Designing a minibinder for a Mycolicibacterium transcriptional regulator

The target is a BadM/Rrf2 family transcriptional regulator from Mycolicibacterium.

Target sequence: MTLSYGNGHAERSAALFNNRHLVAVVGAIAQIRNNDEFTTRRIAVATSLPDSLVRPVIQRLFTAGILEEVHRSPGPRGATYFRTAEKTGWAELKALCRTVSKGDV

Starting binder: QKLSKEIEKLLKKEEKEFSEVFGESLANIVRELEKRKENASPESLRKLMKYAIRFMVKLYKKPSKYGKKAAKEFLKAFKKFLKKLLQ

The predicted pose of the binder on its target:
Amino acid sequence: MTLSYGNGHAERSAALFNNRHLVAVVGAIAQIRNNDEFTTRRIAVATSLPDSLVRPVIQRLFTAGILEEVHRSPGPRGATYFRTAEKTGWAELKALCRTVSKGDV
Amino acid sequence: QKLSKEIEKLLKKEEKEFSEVFGESLANIVRELEKRKENASPESLRKLMKYAIRFMVKLYKKPSKYGKKAAKEFLKAFKKFLKKLLQ
């Protein structure tokens, strides 16, 4: 079956996850090797999206337990570092988003 | 092999409570999808269903209260997504 719901993954992301950017954000996180830690800023750069659009997605994934907080840089405005948590559905979410992103096979 | 049979087999293997609560709703959608002669890639639909179900099961089995809520909300969105594919 060709997944022909809309022409881009943003439309499919909005339909499936109620957020136009979740599929792209998950894709960017999936490119990070060996479960290395990352910040919102790193994902924003990788997706070419503003921090303000990426941060809510990261927070949603953290609240859902898909991401875990690793540490926070010193200071009142220090960056929060995340990584994917084990046995949380991350592998399944990644595979789902990859399937949705292709559209056609 | 029929997608509905594959999905029923998958649901039998997954968490019992999840299957009892959500299994009929998912099975109904799969039967509607199978009625469409225009399924251009059954493999893509099969993968989509498999990964979505396993994702929901993983959320549902989490010890936190957020897992079950997240699984329910995802199922609602997933059903709407599948209905759009039927159009």

All structures and binding effects here are model predictions, and experiments might show something different.

What does S41M+F78D do to the starting binder, the initial reference? Computed binding goes down. The binder's loop residue S41 only grazes target M1 and V105, while F78, in helix 4, rests on target L16. The variant cannot be placed reliably, so its contacts are unknown, but a charged aspartate is plausibly a poor neighbor for leucine.

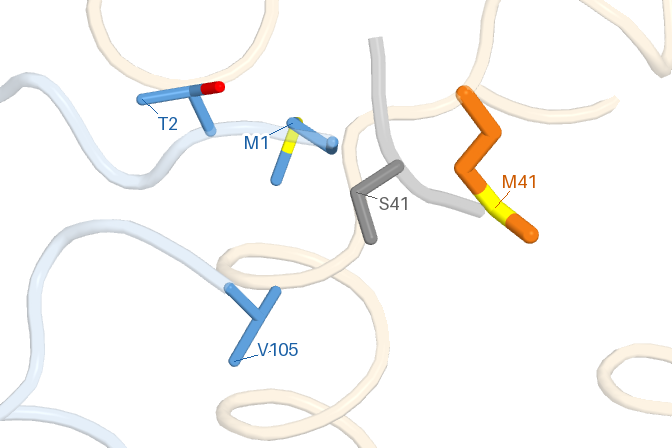
S41M near target M1, T2 and V105, overlaid on the reference pose, with the old side chain gray, the new one orange and target residues blue. Each close-up shows one of several predicted models, with close polar atoms joined by dashes; the discussion ignores those that don't recur across predictions.

How does Y51W+A52L fare in the binder's helix 3? It is predicted to be damaging. Y51 lies against target A95 and L96, and A52 just reaches L96. Enlarging both may crowd this patch, though no dependable pose emerges to show it.

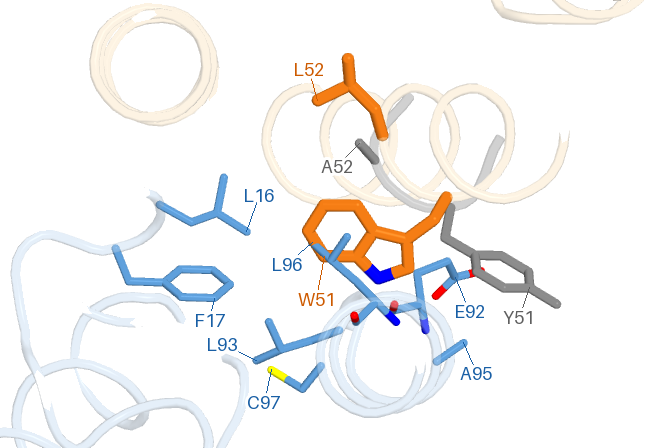
Y51W+A52L overlaid on the reference pose near target A95 and L96.

What follows from L45V+F74Y? Computed binding falls, and the binder's position becomes uncertain. L45, in helix 3, contacts target M1, and F74, in helix 4, meets target L16, F17 and L96. Valine has less reach, and tyrosine brings a hydroxyl to an oily patch; either could be costly.

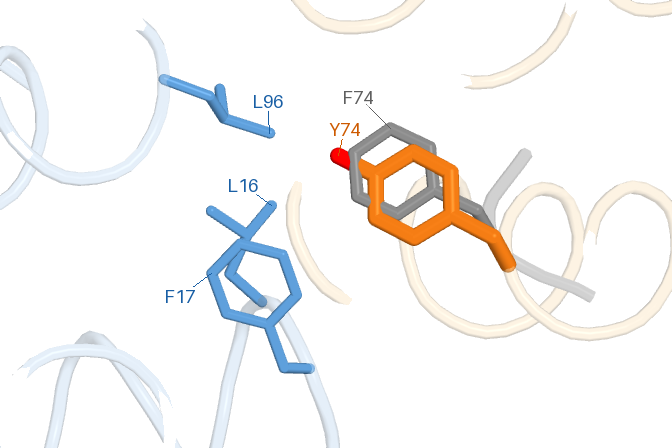
F74Y with target L16, F17 and L96.

How does L59E+F78A compare with the reference? The pair is predicted to be damaging, with no clear binding arrangement. L59, in helix 3, brushes target A64, and F78 covers target L16. Adding a charge and removing a ring both reduce nonpolar surface, which may weaken the interface or the binder's own fold.

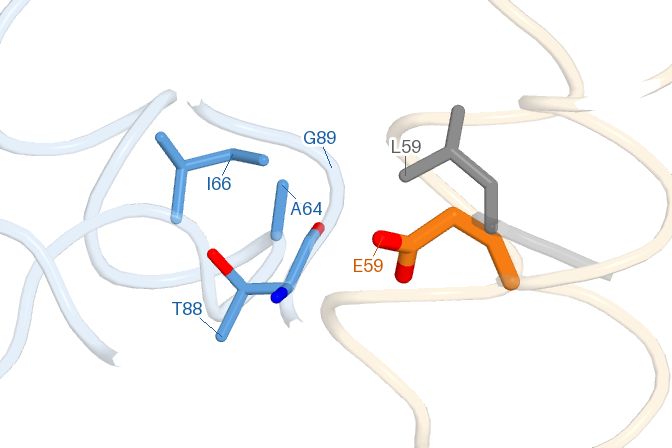
L59E superimposed on the reference pose beside target A64 and I66.

What is the effect of K58S+F81N? It is predicted to be tolerated, though the variant has no trustworthy pose. K58, in helix 3, contacts target G89 and forms a salt bridge with E92; F81, in helix 4, leans on target R12 and L16. Serine cannot keep that bridge, so it may be dispensable, but the evidence is weak and the reference stays.

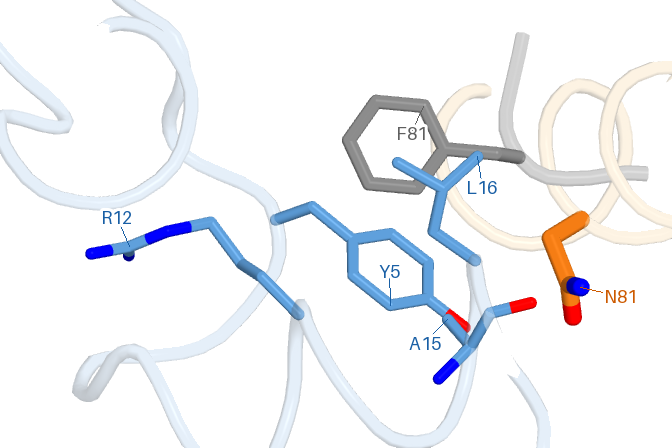
F81N overlaid on the reference pose near target Y5, R12, A15 and L16.

What happens with L45K+F81K? Computed binding goes down. Lysines replace the binder's nonpolar contacts with target M1 and L16, and one could be repelled by target R12. This remains an inference, since the model finds no convincing placement.

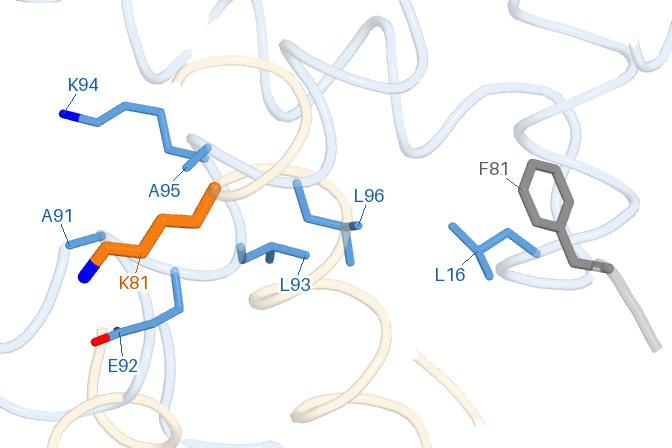
F81K laid onto the reference pose, with target L16 and residues A91 to L96.

Where does F74D+F78L leave the binder? Its computed binding is lower and its pose unresolved. Both original rings contact target L16, and F74 also reaches F17 and L96. Leucine stays hydrophobic, whereas aspartate would be expensive to bury, making F74D the likelier culprit on chemical grounds.

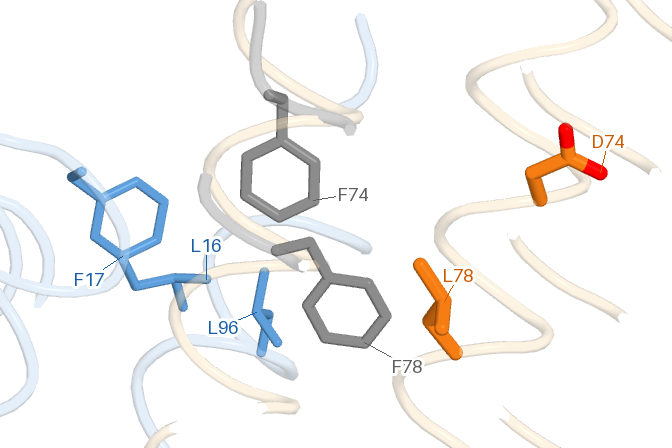
F74D+F78L overlaid on the reference pose by target L16, F17 and L96.

How does the binder respond to F55E+K62E? The mutations are predicted to be damaging. F55, in helix 3, sits against target E92 and L93, while the loop residue K62 hydrogen-bonds to the backbone of target A64 and touches T88. No reliable complex results, but glutamate could repel E92 at the first site and could not donate that hydrogen bond at the second.

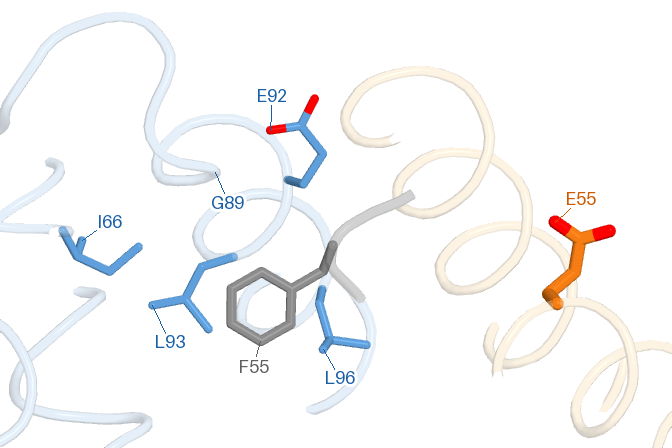
F55E superimposed on the reference pose among target I66, G89, E92, L93 and L96.

What comes of L45V+F81L? Computed binding drops, leaving the pose in doubt. Smaller hydrophobic residues replace those meeting target M1, R12 and L16. Size at binder position 81 is no simple explanation, since asparagine was tolerated there; L45V, now in a second unfavorable pair, may matter more.

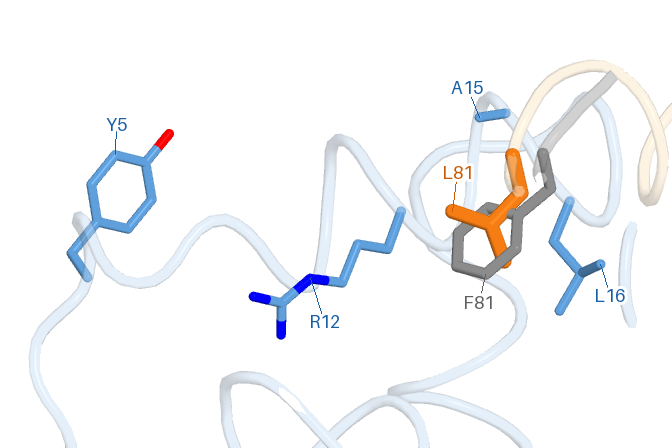
F81L beside target Y5, R12, A15 and L16.

What does F74R+K84R bring about in helix 4? It is predicted to be damaging, and the binder finds no well-defined position. K84 has no lasting target contact and keeps its charge. Suspicion therefore falls on F74R, which would put a charge among target L16, F17 and L96.

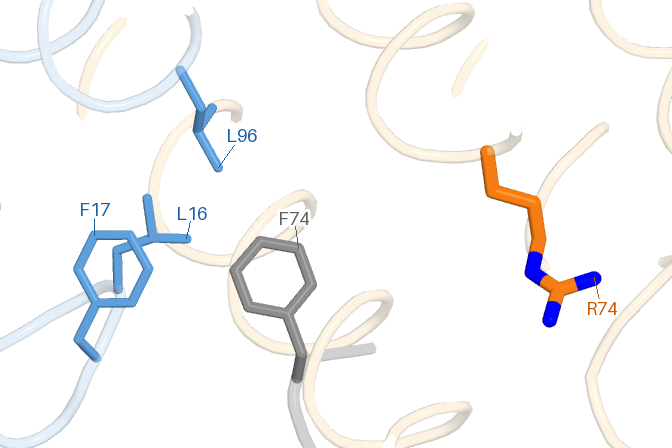
F74R overlaid on the reference pose near target L16, F17 and L96.

How does N39M+A52L turn out? Computed binding goes down, without a credible pose. The binder's loop residue N39 skims target M1, and A52 skims L96. Such light contacts explain little, although A52L recurs in an unfavorable pair, hinting at limited room there.

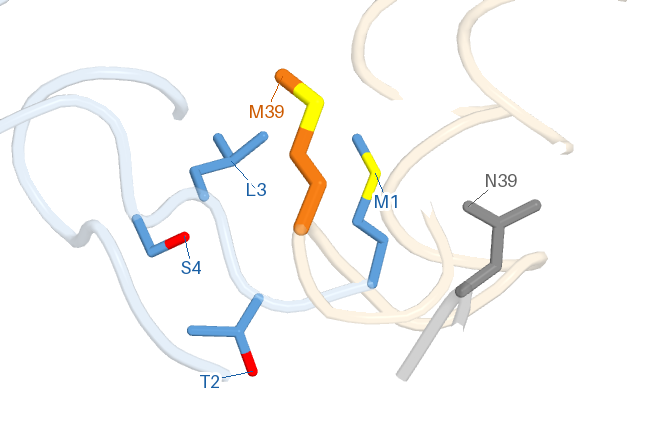
N39M laid onto the reference pose near target M1, T2, L3 and S4.

What is the result of L45T+K58Y? The pair is predicted to be damaging. Threonine offers target M1 less nonpolar surface, and tyrosine replaces the salt bridge to target E92 with a rigid ring. The placement is too uncertain to separate these effects, but every pair altering L45 has fared worse.

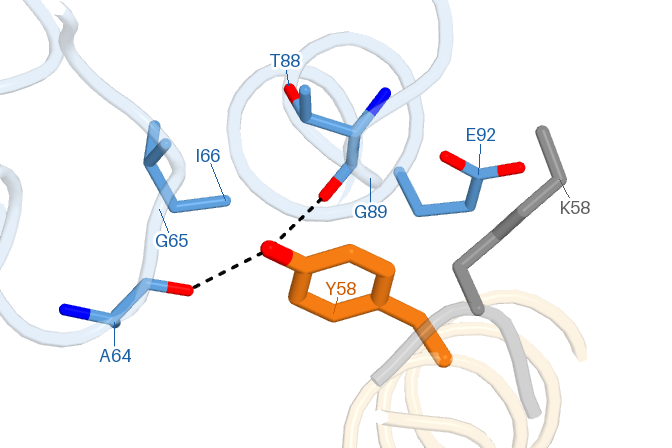
K58Y with target A64, G65, I66, T88, G89 and E92.

How does K58M+A77N affect the complex? Computed binding goes up by a large margin. M58 gives up the salt bridge but keeps contact with target G89 and E92 and adds K87 and T88. In helix 4, N77 settles against target L16, where alanine only grazed A15 and L16. A flexible, uncharged methionine may fit better than lysine, and asparagine reaches further than alanine, but their contributions cannot be separated. Both are carried into the new reference.

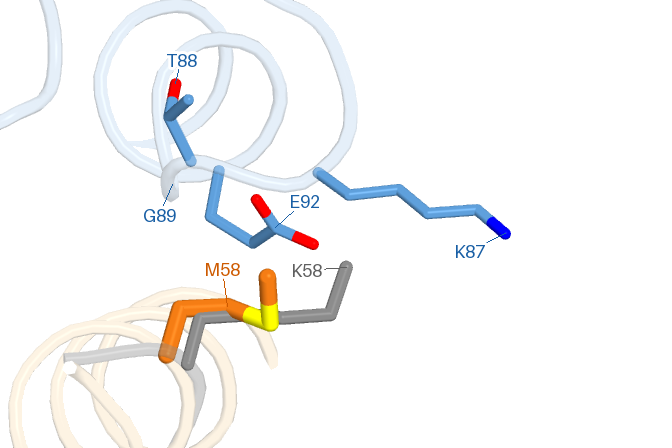
K58M with target K87, T88, G89 and E92.

What does F74L+F78L do to this reference? It is predicted to be advantageous, even though direct contact shrinks. L74 only brushes target L16 and F17 and no longer reaches L96, and L78 only brushes L16. Elsewhere, binder A52 gains packing on target L96, R54 on E92 and F55 on G89, while L48 loses T99. The smaller side chains may let helix 3 seat better. F78L was unfavorable alongside F74D, so its context seems to matter. Both leucines join the reference.

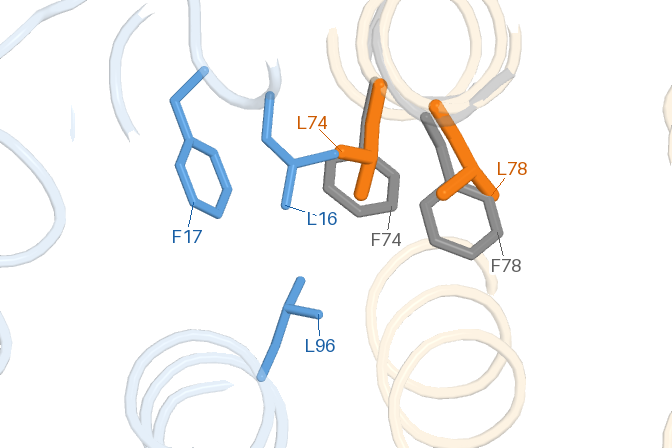
F74L+F78L with target L16, F17 and L96.

What changes with Y51A+F81Y? Computed binding stays about level, and the reference is retained. A51 still contacts target A95 and L96, suggesting the ring is not essential. Y81 keeps the phenylalanine's contacts with target R12, A15, L16 and V105, loses Y5, and hydrogen-bonds to the V105 backbone. Binder L48 regains target T99 as R54 loses E92, so gains and losses may cancel.

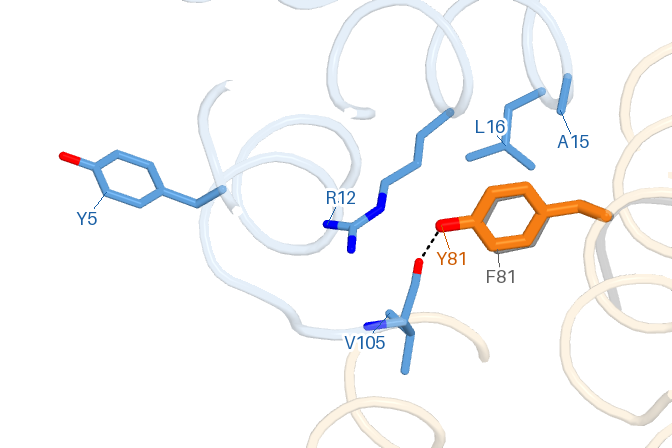
F81Y beside target Y5, R12, A15, L16 and V105.

How does K62L+F81Y perform? It is predicted to be tolerated, and is not carried forward. K62 packs against target A64 and hydrogen-bonds to the backbones of A64 and T88, whereas leucine merely grazes A64. Y81 again trades its Y5 contact for a hydrogen bond to the V105 backbone. Either this offsets the loss, or the lysine's bonds contribute little.

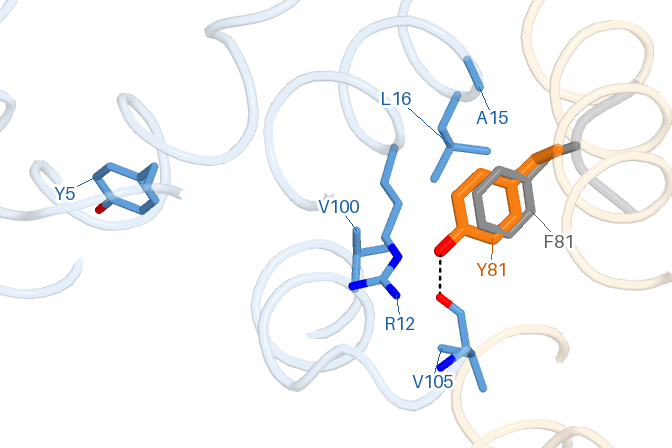
F81Y with target Y5, R12, A15, L16, V100 and V105.

What is the effect of L74F+L78Y? Computed binding goes down. F74 again packs against target L16, F17 and L96, and Y78 meets L16 more fully than leucine does. However, binder A52 loses target L96, R54 loses E92, and N77 loses a hydrogen bond to the L16 backbone. The rings may prop the binder away from better contacts, so the leucines stay.

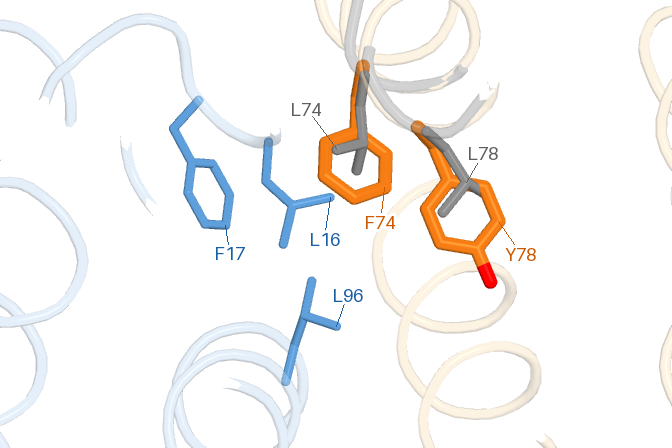
L74F+L78Y with target L16, F17 and L96.

The best design overall carries K58M+F74L+A77N+F78L. Its predicted binding is far better than that of the starting binder, and its interface is modelled with confidence.

Final binder: QKLSKEIEKLLKKEEKEFSEVFGESLANIVRELEKRKENASPESLRKLMKYAIRFMVMLYKKPSKYGKKAAKELLKNLKKFLKKLLQ

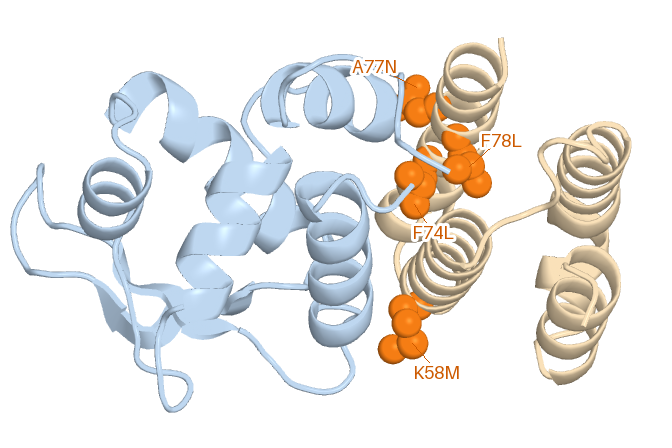
The final complex, with the target pale blue, the binder pale orange and side chains that differ from the start as orange spheres.

The predictions favor a largely nonpolar helix 3 face, with binder Y51 and A52 on target L96, F55 among I66, G89, E92 and L93, and M58 against K87, G89 and E92. Position 51 also accepts alanine, while position 52 appears best kept small. In helix 4, they favor leucines at 74 and 78, asparagine at 77 bonding to the target L16 backbone, and phenylalanine or tyrosine at 81 against R12, A15, L16 and V105. Binder K62 and Y66 meet the target around A64, though K62 seems replaceable by leucine, and K84 and L85 meet target Y5 and L3.

The changes to avoid are charges at binder positions 55, 74, 78 and 81, paired rings at 74 and 78, and replacement of L45, although each warning comes from mutations tested in pairs. Around target L16, the predictions favor moderate side chains that let neighboring residues make contact.